Q: The target is a VOC domain-containing protein, with this sequence: MEKLIHSILAVFPTPNIEETAKYYNEVMGFRMVKYLDVKEPHICLYRDRVEIILTKANSEKIYTNRELYGYGEDSYFITDNQEALQNEFISKGAKIVRPLHITDYNNLEFVLEDIDGRWIAFGMKQK

The starting nanobody, numbered sequentially along its chain, is: QVQLVESGGGPVEAGGSLRLSCAASGRTDSIQYMAWFRQAPGKEREFLSVLFLEDDITSIADSVKGRFTMSRDPAKITVYLQMNGLKPEDTAVYYCAAYLSDASRRRSSFSALYDWGQGTQVTVSS

A model of the two together, with the target as the first chain:
């Protein structure tokens, strides 16, 4: 059967798109493409097969899934190089809120908190 | 916010071992993790290892895995870096760093959120 959905990307609202983009570039190694001279300014972030679009939020505070619903991360990125990635992020000053561990569902993952307070997990199910 | 004092550096022959210490004082109850870095002349600071204080989970950079290990004294906030099989390329100033759970973020530099020690020199001779 022909595939009709090819990929997904995340849309992250932020109080300051340039400041958040700088964080993703310097700490998490995303490259950026800025679209600032348009009706809806935004910045696209790229690393490997991951794309994130940063958009201007109407609020100075980003409310997270844990704050609104009592649980959950705000995004989950799939990686099988979890320890190396955690060490890279730490070398750049990342806030690690849950260090690398095996979950009850047999995922090997860690969780960082980004500049806007989002909890982002990086992991994969262990075989 | 915290004061970090490294010790244990010095000259050592290739193939030898050293154990570095980093004693933390001040607001030590706010430390989330401690890390070791090093900086060789003319090079950028290189991450070596991290220890998370809540559960003693550690991680070691691939470049030194198998030779370096990180640990701590549970009675006080002192972390150690055990360095075995030292090579001339390990010659560097070794820094201890602490990440505090309540650190403010700043626009100019995200690595400025660490509290740093003053460093200890390790010199490995052939």
């Amino acid at each position: 059967m022909e595939k009709l959905i090819h990929s997904i990307l995340a849309v992250f609202p932020t109080p300051n798109i340039e400041e958040t983009a700088k964080y993703y570039n310097e700490v998490m190694g995303f490259r950026m493409v800025k679209y600032l001279d348009v009706k809806e300014p935004h910045i696209c972030l790229y690393r490997d097969r991951v794309e994130i679009i940063l958009t201007k939020a109407n609020s100075e505070k980003i409310y997270t899934n844990r704050e609104l619903y009592g649980y959950g991360e705000d995004s989950y990125f799939i990686t099988d190089n979890q320890e190396a990635l955690q060490n890279e992020f730490i070398s750049k000053g990342a806030k690690i809120v849950r260090p690398l561990h095996i979950t009850d569902y047999n995922n090997l993952e860690f969780v960082l908190e980004d500049i806007d307070g989002r909890w982002i997990a990086f992991g994969m199910k262990q075989k | 916010q915290v004061q970090l004092v490294e010790s244990g550096g010095g000259p050592v022959e290739a193939g030898g071992s050293l154990r570095l210490s980093c004693a933390a004082s001040g607001r030590t109850d706010s430390i989330q993790y401690m890390a070791w870095f090093r900086q060789a002349p003319g090079k950028e600071r290189e991450f070596l290892s991290v220890l998370f204080l809540e559960d003693d989970i550690t991680s070691i950079a691939d470049s030194v895995k198998g030779r370096f290990t990180m640990s701590r004294d549970p009675a006080k906030i002192t972390v150690y870096l055990q360095m075995n099989g030292l090579k001339p390329e390990d010659t560097a100033v070794y820094y201890c760093a602490a990440y505090l759970s309540d650190a403010s973020r700043r626009r100019s530099s995200f690595s400025a959120l660490y509290d740093w020690g003053q460093g200890t020199q390790v010199t490995v001779s052939s």

A: All structures and binding outcomes here are computer predictions, not measurements.

Q: Where does changing the binder's arginine 107 to threonine leave it relative to the starting design?

A: Far ahead in predicted binding, so this mutant becomes the baseline. Arg107, in CDR3, only grazes the target's Lys22. Thr107 makes no lasting contact, but the backbone of neighbouring Ser108 gains a hydrogen bond to Lys22. Removing a positive charge near that lysine may let the loop settle closer.

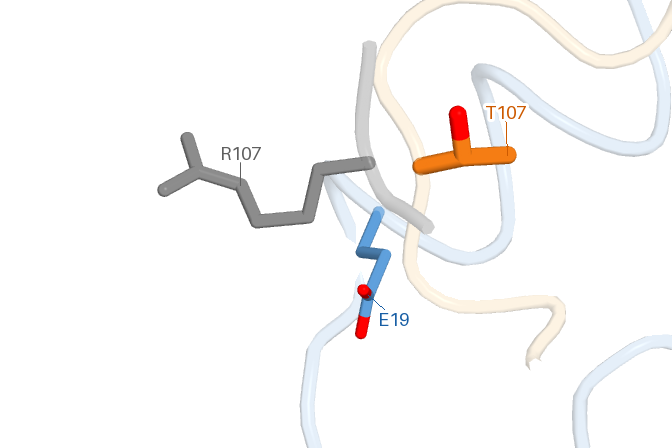
Arginine 107 to threonine near the target's Glu19, with the old side chain gray, the new one orange and target residues blue. Each close-up shows one of several predicted models, with close polar atoms joined by dashes; only those that persist from model to model count as bonds in the text.

Q: What would you expect from serine 59 to glutamate together with tyrosine 114 to arginine?

A: Expect much weaker binding, so the baseline stays. Ser59, in CDR2, hydrogen-bonds to the target's Glu83 and Asn87, while Tyr114, in CDR3, bonds to the backbone of its Ile90 and rests on Gly93. The mutant cannot be placed reliably. A glutamate could repel Glu83, but either change might be responsible.

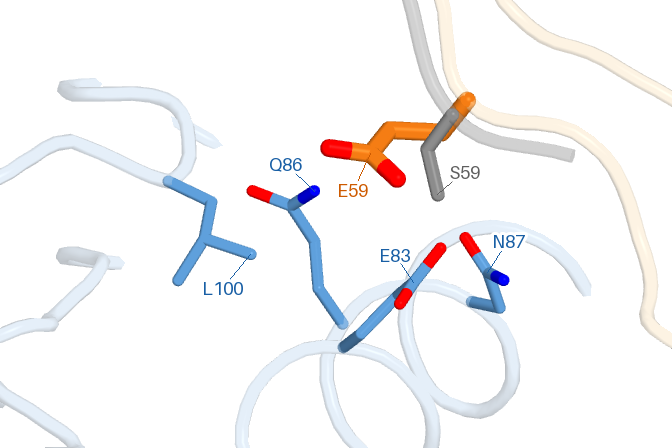
Serine 59 to glutamate, with the target's Glu83, Gln86, Asn87 and Leu100.

Q: Does changing phenylalanine 52 to tryptophan and tyrosine 114 to threonine make the complex less stable?

A: Yes, it is predicted to be far less stable, and neither change is kept. Phe52, in CDR2, nestles among the target's Gln86, Ile90, Ile96 and Pro99. No dependable binding position emerges for the mutant. Tryptophan may crowd that site, and threonine is probably too short to replace the tyrosine's hydrogen bond.

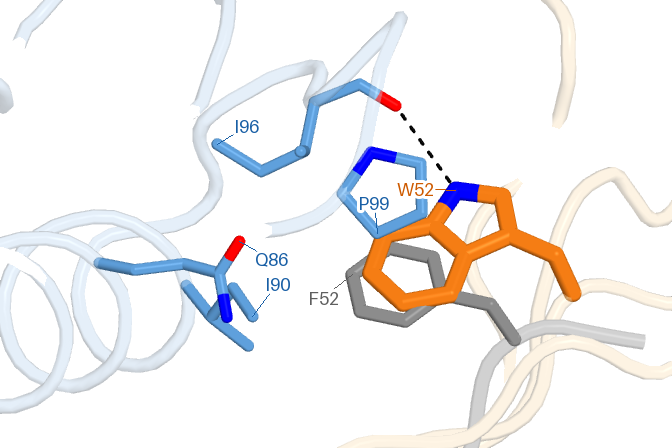
Phenylalanine 52 to tryptophan, with the target's Gln86, Ile90, Ile96 and Pro99.

Q: Where does serine 59 to glycine stand against the baseline?

A: Far behind in the predictions, and it is dropped. The mutant's placement is uncertain, and this time a single change is responsible. Glycine lacks the hydroxyl that reaches the target's Glu83 and Asn87, and also makes the backbone more flexible. With the glutamate mutant, this suggests the site suits a small, neutral hydrogen-bonding group.

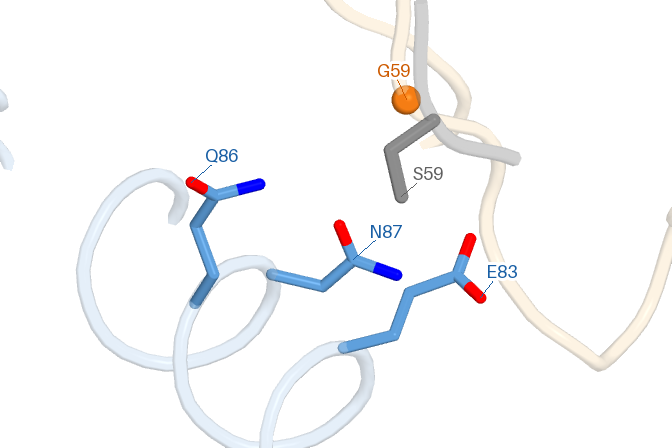
Serine 59 to glycine, with the target's Glu83, Gln86 and Asn87.

Q: What should happen with tyrosine 33 to phenylalanine and aspartate 55 to tyrosine?

A: Expect roughly unchanged binding, so the baseline stands. In CDR1, Tyr33 leans on the target's Ile90 and hydrogen-bonds to the Ala94 backbone, whereas Phe33 only brushes that area. The binder's Gln32 also loses its bond to the Ile96 backbone, and its Tyr99 loses contact with Ala94. In CDR2, however, Tyr55 lies against the target's Pro99, which Asp55 hardly reaches. The gain may offset the losses.

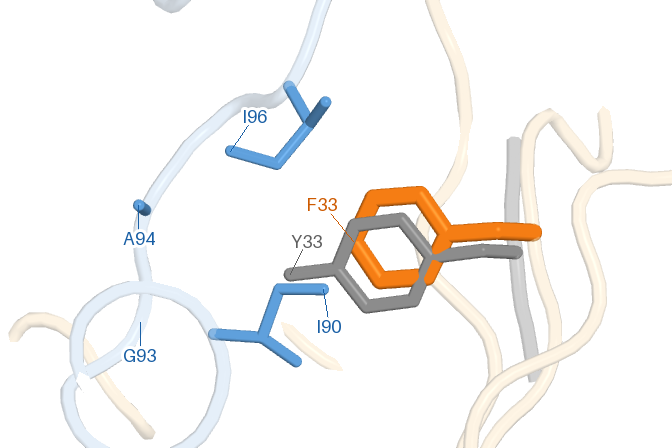
Tyrosine 33 to phenylalanine, with the target's Ile90, Gly93, Ala94 and Ile96.

Q: Do arginine 106 to tyrosine and phenylalanine 110 to asparagine destabilize the complex?

A: Yes, predicted stability falls sharply, and both are discarded. In CDR3, Arg106 forms a salt bridge with the target's Glu19, and Phe110 covers its Tyr23, Glu26, Val27 and Ile115. The mutant has no trustworthy modelled position. It gives up both a charge partner and a ring over a largely hydrophobic patch, and either loss could matter.

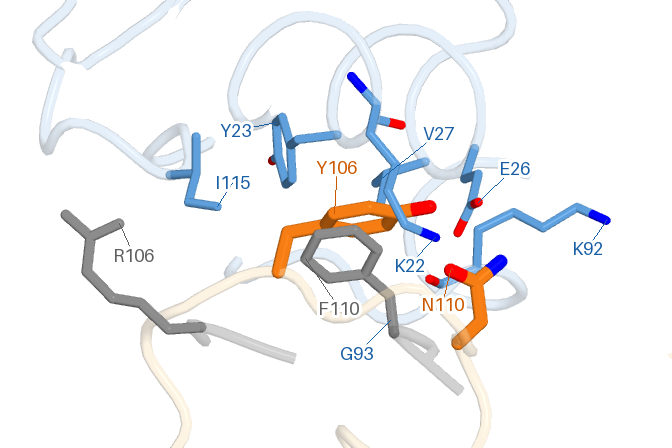
Arginine 106 to tyrosine and phenylalanine 110 to asparagine, laid onto the earlier design's pose, with target residues including Lys22, Tyr23, Glu26, Val27 and Ile115.

Q: How does arginine 105 to isoleucine, with serine 108 to leucine, compare with the baseline?

A: It falls behind in predicted binding and is not kept. Arg105, in CDR3, lies against the target's like-charged Lys95, but forms a salt bridge with Glu113 and hydrogen bonds to the Glu113 and Asp114 backbone. Ile105 trades these for contact with Ile115. Leu108 only skims the target's Lys22 and Glu26, and the backbone bond to Lys22 disappears. The lost polar contacts may outweigh the new packing.

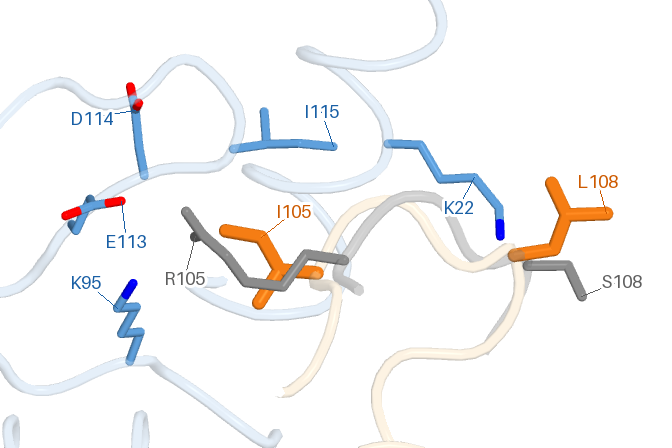
Arginine 105 to isoleucine and serine 108 to leucine, with the target's Lys22, Lys95, Glu113, Asp114 and Ile115.

Q: What would you expect from arginine 105 to leucine and phenylalanine 110 to tyrosine?

A: Expect much stronger binding, making this the new baseline. Leu105 also gives up the arginine's polar bonds, but touches both Lys95 and Ile115 on the target without charge repulsion. Tyr110 stays on Tyr23, Glu26 and Val27, though it leaves Ile115. The binder's Tyr99 gains hydrogen bonds to the backbone of Gly93 and Lys95.

Leucine may fit better than isoleucine, but their accompanying changes differ, so the credit belongs to the pair.

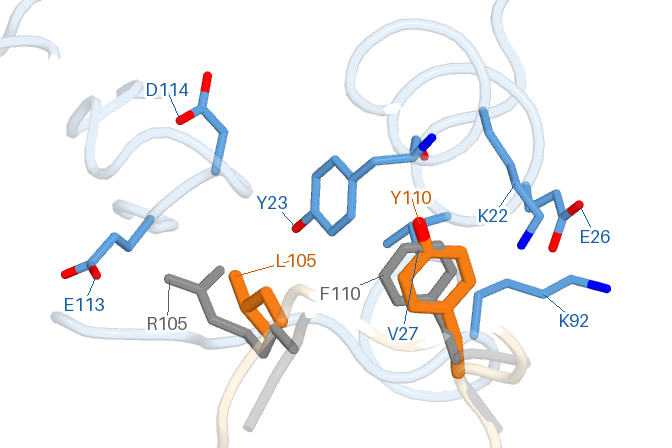
Phenylalanine 110 to tyrosine and arginine 105 to leucine, with target residues including Tyr23, Glu26, Val27, Glu113 and Asp114.

Q: Does aspartate 56 to glycine make the association less stable?

A: No, modelled stability is about the same, and the baseline stays. Neither residue at this CDR2 position keeps in contact with the target, so there is probably little to gain or lose.

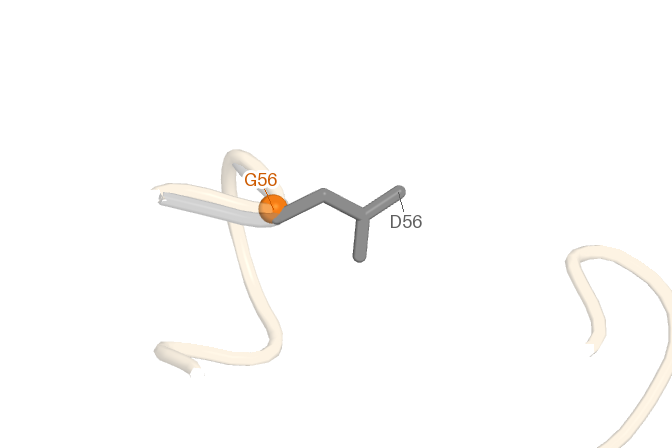
Aspartate 56 to glycine, with no target residue close enough to draw.

Q: Where does serine 101 to arginine, with serine 111 to leucine, stand?

A: Ahead in predicted binding, and both CDR3 changes carry forward. Position 101 hydrogen-bonds to the target's Lys95 through its own backbone, before and after. Ser111 has no lasting contact, while Leu111 rests against the target's Lys92, whose long carbon chain can suit a hydrophobic neighbour. That is a plausible source of the gain, though neither change appears alone.

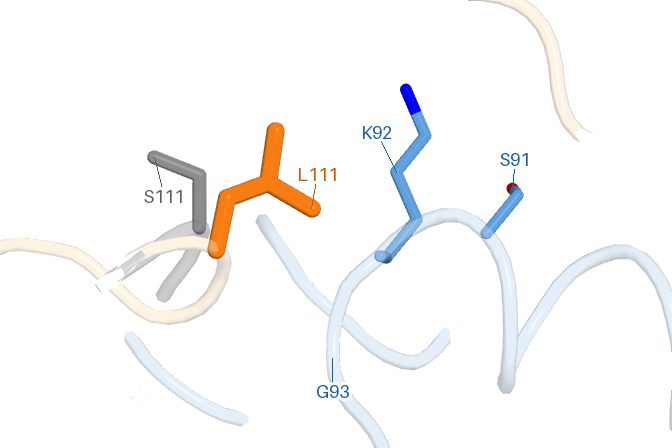
Serine 111 to leucine, with the target's Ser91, Lys92 and Gly93.

Q: What is the outlook for leucine 113 to proline and tyrosine 114 to isoleucine?

A: Expect much weaker binding, so both are left out. Leu113, in CDR3, just reaches the target's Gly93, and Pro113 has no steady contact. Ile114 loses the bond to the Ile90 backbone and only grazes Gly93. The binder's Tyr99 loses its bond to Gly93, and its Leu105 pulls away from Tyr23 and Lys95. Proline's rigidity or the missing tyrosine may disturb the whole loop.

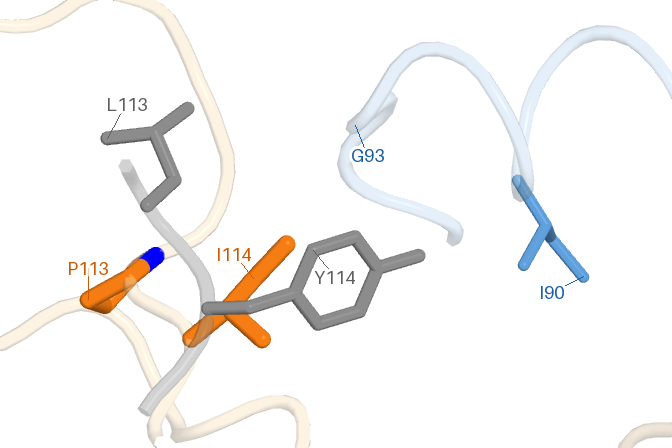
Tyrosine 114 to isoleucine and leucine 113 to proline, with the target's Ile90 and Gly93.

Q: Is the complex less stable with arginine 106 to lysine and serine 108 to glutamate?

A: No, predicted stability is similar, and the baseline holds. Arg106 now bridges to the target's Glu19 and Asp116, touches Ile115 and bonds to its backbone. Lys106 keeps only the Glu19 bridge and the packing with Ile115. Glu108 preserves the backbone bond to Lys22. The retained contacts may be enough, or the changes may compensate for each other.

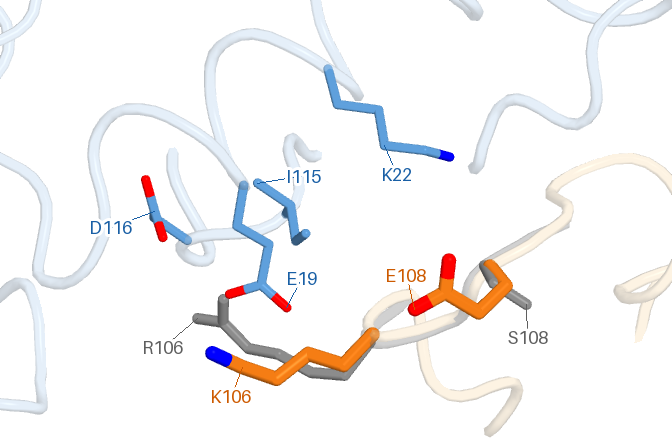
Arginine 106 to lysine and serine 108 to glutamate, with the target's Glu19, Lys22, Ile115 and Asp116.

Q: How does alanine 112 to serine compare?

A: It is level with the baseline in predicted binding and is not adopted. This CDR3 position has no persistent target contact either way, so the added hydroxyl apparently finds no partner there.

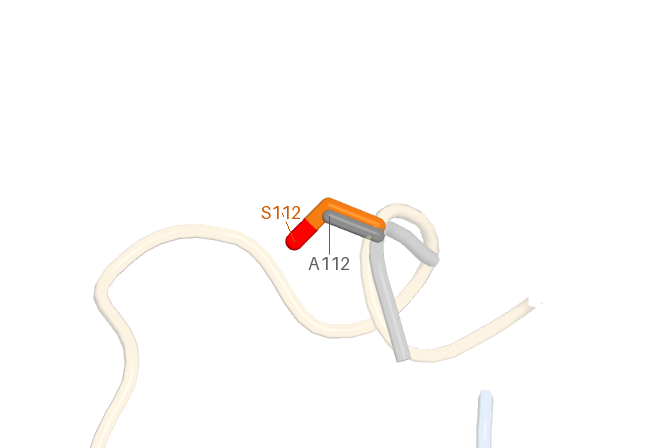
Alanine 112 to serine, with no target residue near enough to draw.

Q: What would you expect from leucine 105 to phenylalanine and tyrosine 114 to phenylalanine?

A: Expect weaker binding, so the baseline remains. Phe105 keeps the leucine's contacts with the target's Tyr23, Lys95 and Ile115 and adds Asp114. Phe114 still covers Gly93 but has no hydroxyl for the Ile90 backbone. The binder's Tyr99 loses its bond to Lys95, and its Arg106 loses the Glu19 bridge and the Ile115 backbone bond. The larger ring at 105 may displace its neighbours, though the missing hydroxyl could also be responsible.

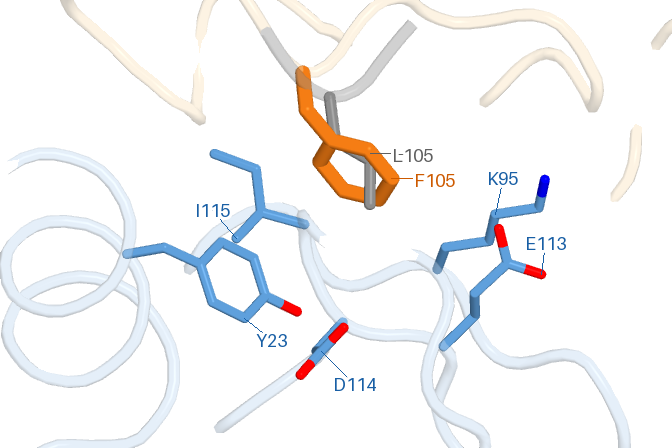
Leucine 105 to phenylalanine, with the target's Tyr23, Lys95, Glu113, Asp114 and Ile115.

Q: Do tyrosine 110 to tryptophan and tyrosine 114 to phenylalanine reduce stability?

A: Yes, the modelled complex is less stable, and neither is kept. Trp110 leaves the target's Tyr23, Glu26 and Val27 for Ser91 and Lys92, perhaps because it is too large. The binder's Leu111 loses Lys92 and its Leu105 loses Tyr23, although its Arg106 and Leu113 gain packing with Glu19 and Gly93, respectively. Phe114 again lacks the Ile90 bond, a loss shared with the previous mutant.

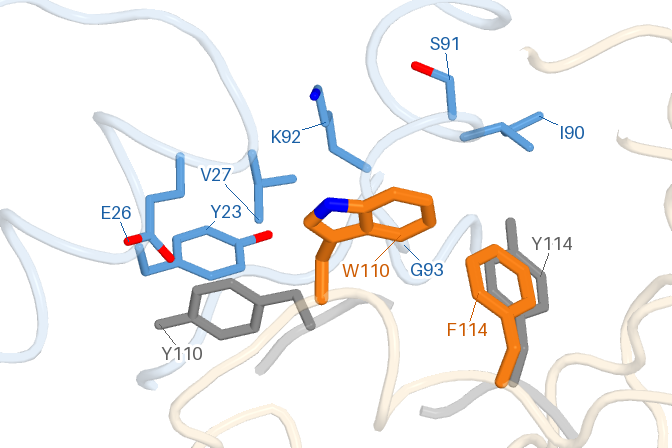
Tyrosine 110 to tryptophan and tyrosine 114 to phenylalanine, with target residues including Tyr23, Val27, Ile90, Ser91, Lys92 and Gly93.

Q: Which design is best overall?

A: The one combining serine 101 to arginine, arginine 105 to leucine, arginine 107 to threonine, phenylalanine 110 to tyrosine and serine 111 to leucine. It is predicted to bind far better than the start, with a confidently modelled interface.

Its sequence is: QVQLVESGGGPVEAGGSLRLSCAASGRTDSIQYMAWFRQAPGKEREFLSVLFLEDDITSIADSVKGRFTMSRDPAKITVYLQMNGLKPEDTAVYYCAAYLRDASLRTSSYLALYDWGQGTQVTVSS

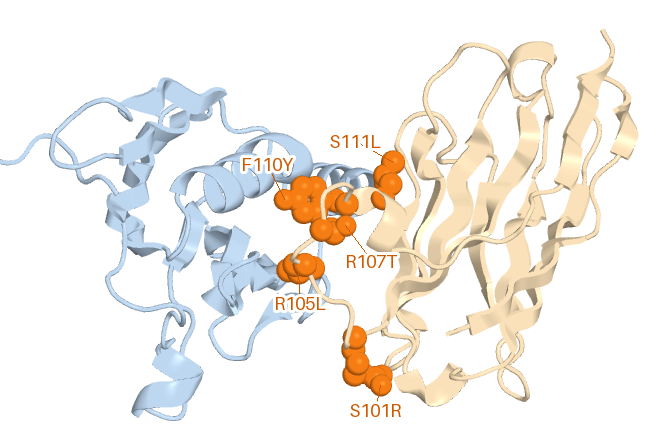
The final complex, with the target pale blue, the binder pale orange and side chains that differ from the start as orange spheres.

Q: What does this target want from a binder?

A: The predictions favor hydrophobic cover for the target's Ile90 and the nearby helix and loop, supplied by the binder's Tyr33, Phe37, Phe47, Val50, Phe52 and Ile57. The binder's Gln32, Tyr33, Tyr99 and Tyr114 hydrogen-bond to exposed target backbone there. Beside the target's Glu83, they favor a small hydroxyl at binder position 59, with framework Lys65 supplying a salt bridge.

In CDR3, they favor leucine at 105 against the target's Tyr23, Lys95 and Ile115, a positive charge at 106 for Glu19, tyrosine at 110 over Tyr23 and Val27, and leucine at 111 beside Lys92. Threonine is preferred to arginine at 107, and the backbones of 101 and 108 should stay within reach of Lys95 and Lys22.

They argue against removing the serine at 59. Less certainly, since these changes come in pairs, they disfavor larger rings at 52, 105 and 110, asparagine at 110, proline at 113 and replacing Tyr114: every mutant without that tyrosine has weaker predicted binding.